The target is an Hpt domain-containing protein from Pseudoxanthomonas: MKMGREQTPPYPVLAALLGGDGRKMRSILRVFHLSVSKDIEAIEQAAARGQWFVVLRLAHRISIGCRQIGEERMAEELISDVVSAIECARTGAGSFARQFRGARHGLIQVLNLAEAYAAADELDSVA

The starting binder is a nanobody: QVQLVESGGGVVQAGGSLRLSCAASGSNVDLKAMAWYRQAPGNVRRLVAAINSSGSLTNYEDSVRGRFTISRDNAENTVSLQMNSLKPEDTAIYYCNVRQSFYTRTSEDDSWGQGTQVTVSS

Predicted starting complex, target first:
């Protein structure tokens, strides 16, 4: 009987790395969510000060985290969008904040999914 | 920095309802979890309810579950607490604050507003 669907667990890359340990997966995703949220704020603060090497370093750090949880497309788009946003700000063609808005939105969607997954078993997390 | 202003408190009879509101301003409010806390006379400030940044996840202390509802409006940067079936033990100063994560139990910001007083008479 083939009525059932193959269940691909959310975050299959992370699941393979952790041997399917749901407790560790939820913990990693909570840390990811917190770290990326802080790094978005830090990017915006650094950009307001014109600290473009700091902006790039933070974007790279976020992209590494994204790849580790299997968000390859977001990782690539983030770097491309940040480089373009820096160029716009440095040449006076626009502001960093305006050009970064799309990548910021995409990151928020990644963060929301990670948080929802980590919370799905929150009430069942007994040591 | 996020600035927070609480409102909506008052005096109400037991069994009554109040709706508290928290206006938030500042950078990156849309990234932050938010929570309501309360402090009764002689007690520490305690978590009442929390909501994540998207509004999709909520949590409540056991004594208010089913009676209180936390909600947020990210377009207006407001967080609300609908309080129904109020009891004298709900009497407290109510505060809102930001949390860096939905999963933390305490505020990450040491800056608190004046709060809004809720007094429930029997």
């Amino acid at each position: 009987m083939k009525m059932g669907r193959e269940q691909t667990p959310p975050y299959p890359v992370l699941a393979a790395l952790l041997g399917g340990d749901g407790r560790k997966m939820r913990s990693i995703l909570r840390v990811f969510h917190l770290s990326v949220s802080k790094d978005i704020e830090a990017i915006e603060q650094a950009a307001a000060r014109g600290q473009w090497f700091v902006v790039l370093r933070l974007a790279h750090r976020i992209s590494i985290g994204c790849r580790q949880i299997g968000e390859e497309r977001m990782a690539e788009e983030l770097i491309s969008d940040v480089v373009s946003a820096i160029e716009c700000a440095r040449t006076g063609a626009g502001s960093f904040a305006r050009q970064f808005r799309g990548a910021r939105h995409g990151l928020i969607q990644v963060l929301n999914l990670a948080e929802a997954y980590a919370a799905a078993d929150e009430l069942d997390s007994v040591a | 920095q996020v600035q927070l202003v609480e409102s909506g408190g008052g005096v109400v009879q037991a069994g009554g309802s109040l709706r508290l509101s928290c206006a938030a301003s500042g950078s990156n409010v849309d990234l932050k979890a938010m929570a309501w806390y309360r402090q009764a006379p002689g007690n520490v400030r305690r978590l009442v309810a929390a909501i994540n940044s998207s509004g999709s996840l909520t949590n409540y202390e056991d004594s208010v579950r089913g009676r209180f509802t936390i909600s947020r409006d990210n377009a207006e940067n407001t967080v609300s607490l609908q309080m129904n079936s109020l009891k004298p033990e709900d009497t407290a100063i109510y505060y809102c604050n930001v949390r860096q994560s939905f999963y933390t139990r305490t505020s990450e910001d040491d800056s608190w507003g004046q709060g809004t007083q809720v007094t429930v008479s029997s």

The site is largely helical. Nanobody CDR1 meets target Ile40, Glu41, Glu44, Arg104 and Ile108, while CDR2 and CDR3 converge around target Glu115. Numbering is sequential along each chain, not an antibody scheme. All structures and effects on binding are computed estimates, untested by experiment. Each design mutates the parent sequence, the best nanobody so far.

The first design, p.Gln100Trp, replaces a CDR3 glutamine that grazes target Leu34 and Lys38. Predicted binding is much weaker. No reliable pose emerges, perhaps because the rigid indole fits poorly against this helix.

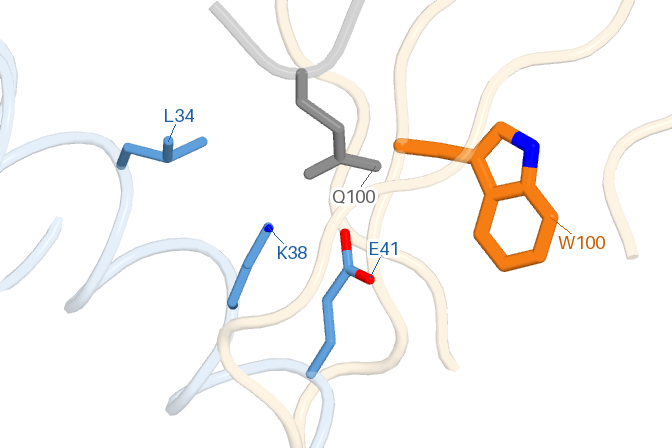
p.Gln100Trp overlaid on the parent's pose, with the old side chain gray, the new one orange, and target Leu34, Lys38 and Glu41 blue. The close-ups each come from a single predicted structure, whose polar contacts are dashed; the description keeps to bonds found in a majority of the models.

In CDR1, p.Leu31Ile alters a leucine resting against target Ile40 and Ile108. This design underperforms badly in silico. Its placement is uncertain; branching closer to the backbone may spoil the fit despite similar hydrophobicity.

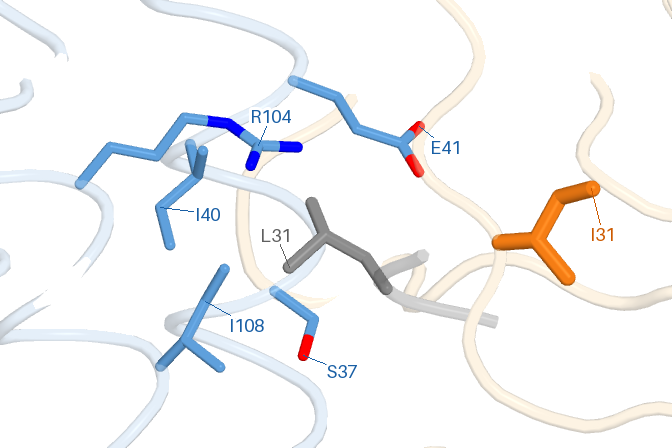
p.Leu31Ile overlaid on the parent's pose, near target Ile40 and Ile108.

The mutation p.Tyr103Phe removes the hydroxyl from a CDR3 tyrosine that contacts target Arg30, Glu115, Ala118 and Ala119 and hydrogen-bonds to the backbone of Glu115 and Ala119. Predicted binding is stronger, and this becomes the parent sequence. The ring keeps its neighbors without those bonds, suggesting that they did not repay the cost of stripping water from the hydroxyl.

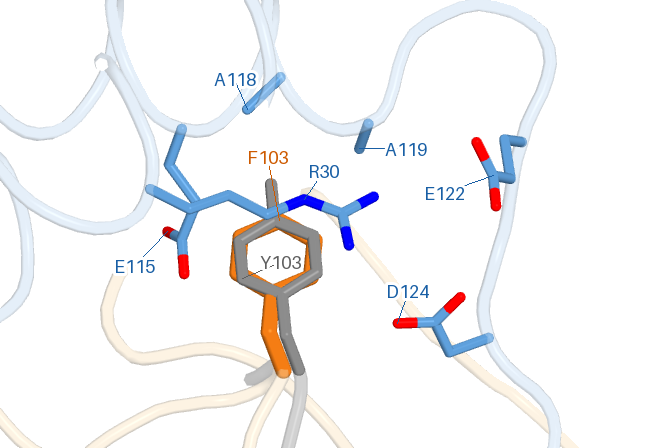
p.Tyr103Phe among target Arg30, Glu115, Ala118 and Ala119.

Next come p.Ser54Asn, p.Leu57Thr and p.Phe103Val together. In CDR2, Ser54 brushes target Asn112 and Leu57 lies against target Glu115 and Ala119, which Phe103 also contacts. By the model, binding is far less likely. No dependable pose is found. Shrinking two hydrophobic side chains could be responsible, but the effects cannot be separated.

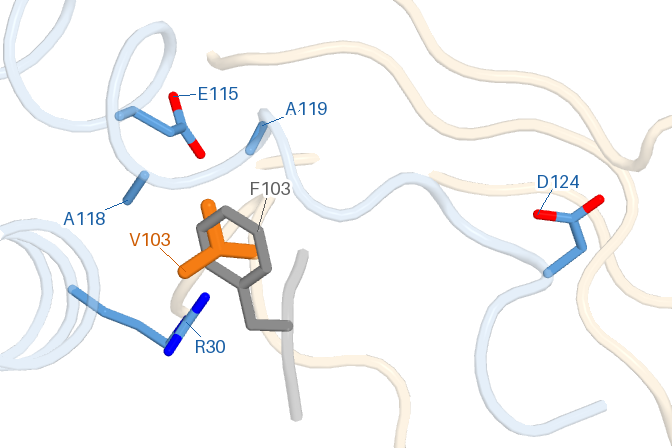
p.Phe103Val with target Arg30, Glu115, Ala118 and Ala119.

On its own, p.Leu57Ala shortens that same leucine beside target Glu115 and Ala119. Predicted binding is much weaker. Alanine makes no lasting contact, so leucine's reach probably matters.

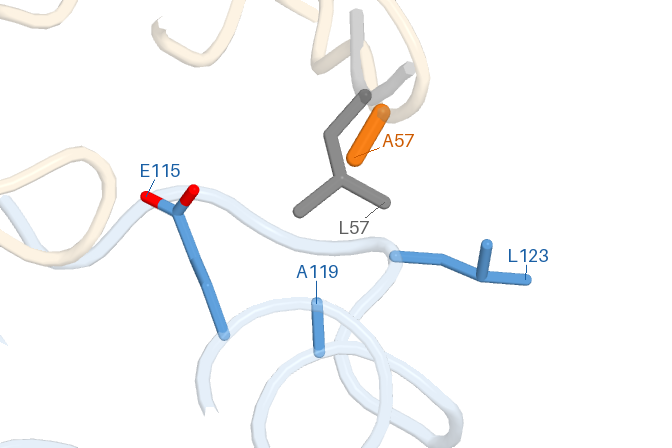
p.Leu57Ala near target Glu115, Ala119 and Leu123.

With p.Phe102Asn, a polar amide replaces a CDR3 ring that only skims target Glu115. The design falls far below its parent in silico. The model cannot place it reliably, which so light a contact does not explain; the ring might support the loop's shape.

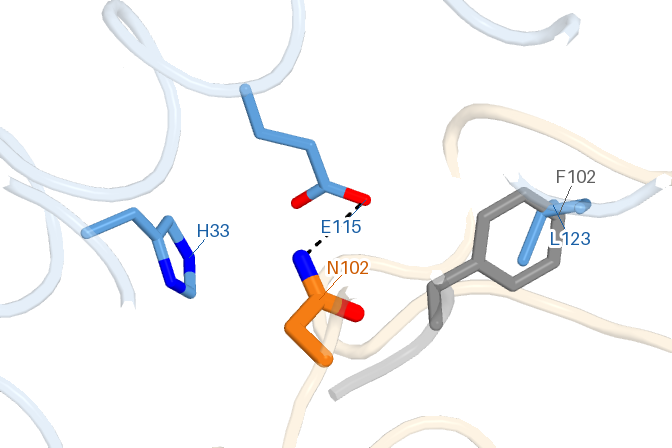
p.Phe102Asn near target His33, Glu115 and Leu123.

The mutation p.Ser101Leu enlarges a CDR3 serine lightly touching target Leu34. Binding becomes far less likely, by the model. Yet leucine does settle against target His33 and Leu34, so added contact is no guarantee of improvement. Its bulk may displace the loop.

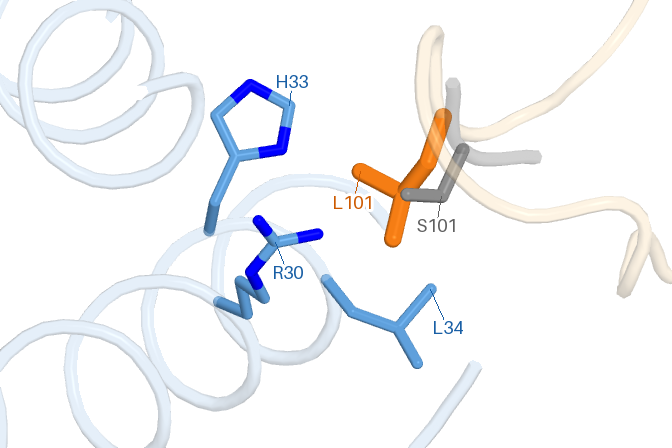
p.Ser101Leu beside target Arg30, His33 and Leu34.

The following design pairs p.Ser53Pro, at a CDR2 serine grazing target Asn112 and Glu115, with p.Thr104Val, at a CDR3 threonine without a stable target contact. It underperforms in silico. Proline brushes only Glu115, valine skims target Leu34, and nanobody Leu31 gains contact with target Arg104. These small changes offer no clear cause.

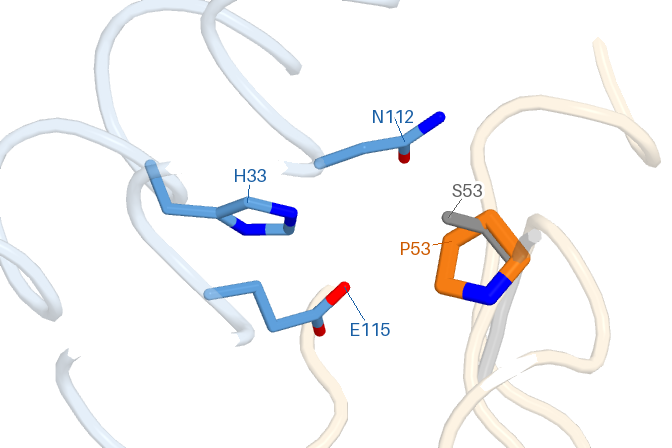
p.Ser53Pro near target His33, Asn112 and Glu115.

Another pair, p.Leu31Val and p.Asn59Ser, shortens the leucine on target Ile40 and Ile108 and a CDR2 asparagine just reaching target Val126. Predicted binding is weaker. Valine keeps Ile108 but loses Ile40, and serine has no consistent partner. Thinner hydrophobic packing is a plausible cause, though neither mutation is isolated.

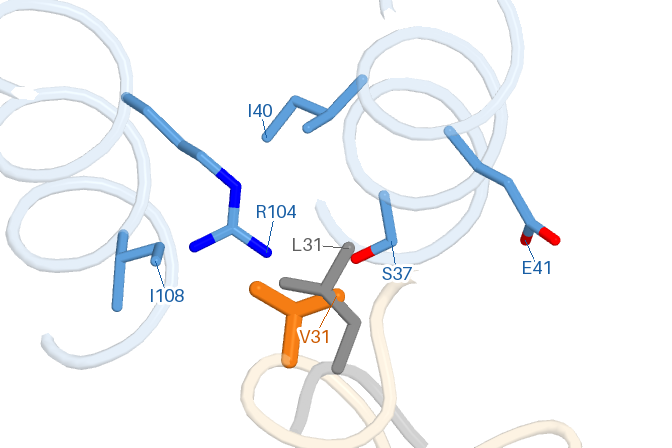
p.Leu31Val with target Ile40, Arg104 and Ile108.

Now p.Asn28Thr, p.Leu31Phe and p.Ser101Tyr arrive together. CDR1 Asn28 lies against target Glu41 and hydrogen-bonds to target Glu44 and Arg104; Leu31 contacts target Ile40 and Ile108, and Ser101 grazes target Leu34. The model rates binding far less likely. No convincing pose forms, and either disturbed hydrogen bonding or crowding by the new rings could contribute.

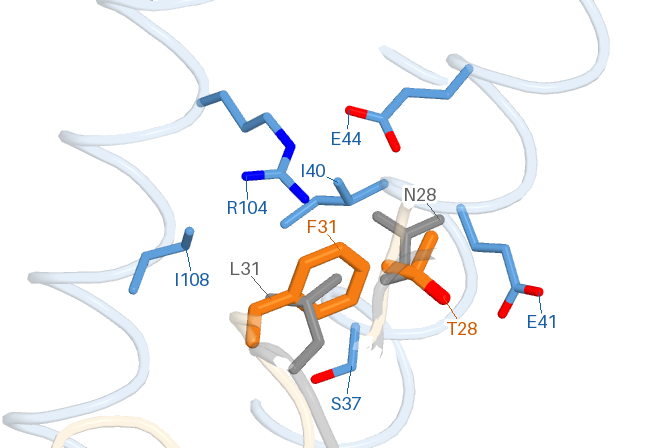
p.Leu31Phe and p.Asn28Thr near target Ile40, Glu41, Glu44, Arg104 and Ile108.

The next design combines p.Gln100Pro and p.Ser101Ala. In the current parent, Gln100 rests on target Leu34 and Lys38 and hydrogen-bonds to target Glu41, while Ser101 skims Leu34. The pair outperforms in silico and is carried forward. Both new residues lightly touch target His33 and Leu34, alanine also brushes Glu115, and the pose shifts. Nanobody Ser53 gains a hydrogen bond to target Asn112, the Phe102 backbone bonds to target Glu115, and Leu57 reaches target Ala116. Meanwhile, Asn52 loses its packing against Glu115, and Phe103 leaves Ala119. The benefit may come from reseating the whole nanobody.

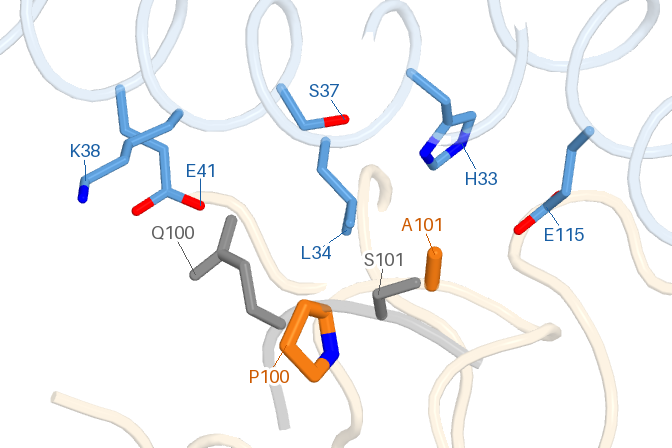
p.Gln100Pro and p.Ser101Ala with target His33, Leu34, Glu41 and Glu115.

On this background, p.Ser53Pro and p.Thr104Val recur, with Ser53 now hydrogen-bonded to target Asn112 and Thr104 resting on target Leu34. Predicted binding is weaker. Valine retains Leu34, but proline cannot make serine's bond, and nanobody Phe103 loses target Ala118. Either loss might contribute.

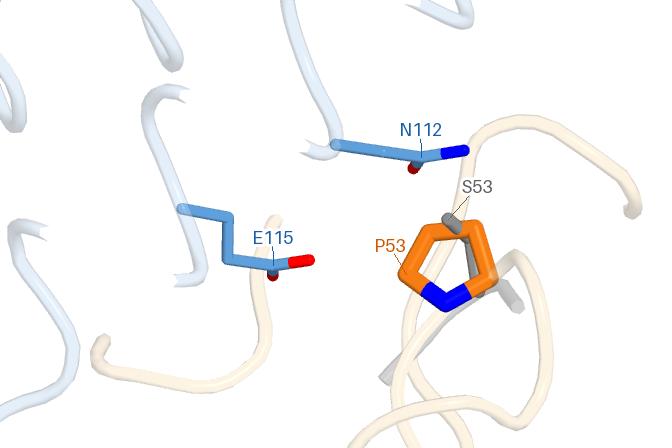
p.Ser53Pro beside target Asn112 and Glu115.

In CDR1, p.Asp30Gly removes an aspartate that forms a salt bridge with target Arg104. The design underperforms severely in silico. Glycine holds no contact, suggesting that the charge pair is an anchor, although extra backbone flexibility could also hurt.

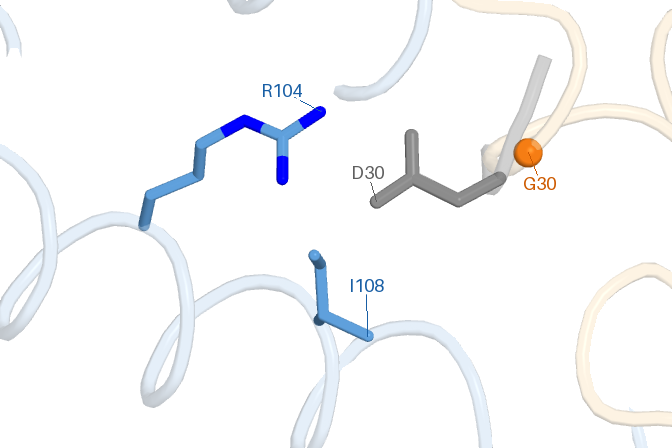
p.Asp30Gly near target Arg104 and Ile108.

The mutations p.Asn28Tyr, p.Asn52Arg and p.Ser53Arg replace hydrogen-bonding residues: Asn28 bonds to target Glu44 and Arg104, CDR2 Asn52 to target Glu115, and Ser53 to target Asn112. By the model, binding is much less likely. No trustworthy pose results, possibly because large side chains cannot reproduce these short-range bonds.

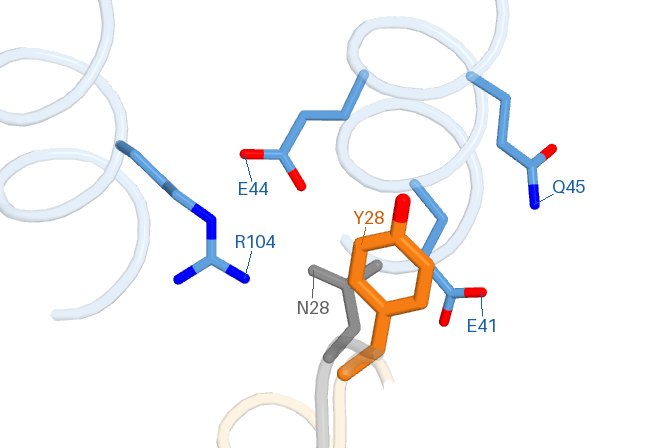
p.Asn28Tyr near target Glu41, Glu44, Gln45 and Arg104.

Alone, p.Asn52Lys puts a positive charge where asparagine bonds to target Glu115. Predicted binding is far weaker. The pose is again unresolved. Opposite charges attract, but lysine may simply be too long for this gap.

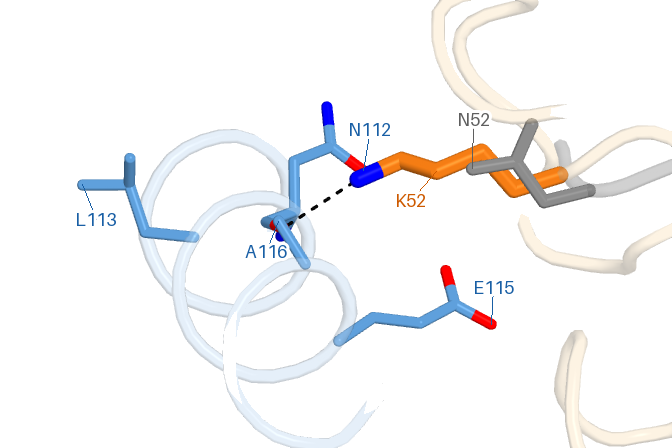
p.Asn52Lys near target Asn112, Glu115 and Ala116.

Another design joins p.Ala33Thr, p.Ser53Pro and p.Pro100Arg. CDR1 Ala33 has no persistent target contact, Ser53 bonds to target Asn112, and Pro100 grazes target His33 and Leu34. It outperforms in silico and becomes the parent sequence. Arginine lies along target Leu34, Ser37 and Lys38, hydrogen-bonds to Ser37 and forms a salt bridge with Glu41. Threonine brushes target Glu115, and Pro53 skims Asn112 and Glu115. Nanobody Ser54 gains packing against Asn112, while Phe102 loses target Ala119. Arginine's flexible stem and charged tip plausibly suit this helix, but no mutation can be credited alone. Evidently Pro53 can be tolerated, so its earlier pairings may reflect Val104 or the background.

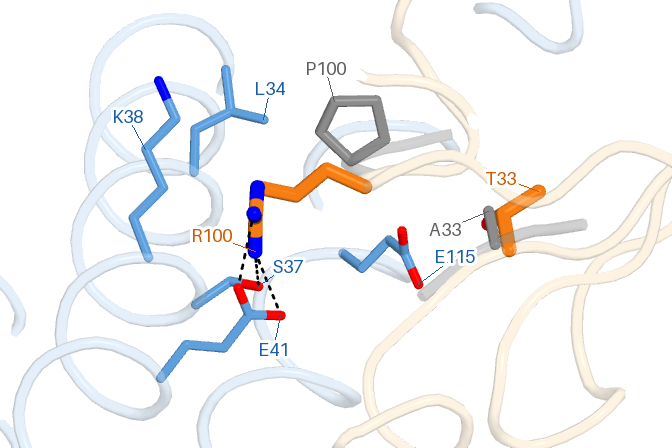
p.Pro100Arg and p.Ala33Thr with target Leu34, Ser37, Lys38, Glu41 and Glu115.

That design is the best overall, with a confidently modeled interface and much stronger predicted binding than the start. It carries p.Ala33Thr, p.Ser53Pro, p.Gln100Arg, p.Ser101Ala and p.Tyr103Phe.

Its sequence is: QVQLVESGGGVVQAGGSLRLSCAASGSNVDLKTMAWYRQAPGNVRRLVAAINPSGSLTNYEDSVRGRFTISRDNAENTVSLQMNSLKPEDTAIYYCNVRRAFFTRTSEDDSWGQGTQVTVSS

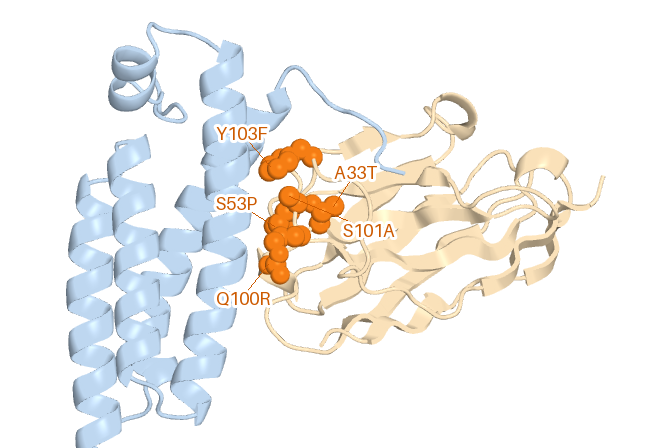
The final complex, with the target pale blue, the nanobody pale orange, and side chains differing from the start as orange spheres.

For this target, the predictions favor a CDR1 with Leu31 against target Ile40 and Ile108, and acidic Asp30 opposite target Arg104. Nanobody Asn28 supplies hydrogen bonds nearby, and Lys32 and Arg100 both pair with target Glu41. Around target Glu115, they favor compact, polar Asn52, a full-length Leu57, and aromatic rings at nanobody positions 102 and 103, with phenylalanine preferred to tyrosine at 103. Position 101 fares best when small. They argue against reshaping Leu31, removing Asp30 or the Phe102 ring, trimming Leu57, and placing tryptophan at 100, bulk at 101 or a long basic side chain at 52.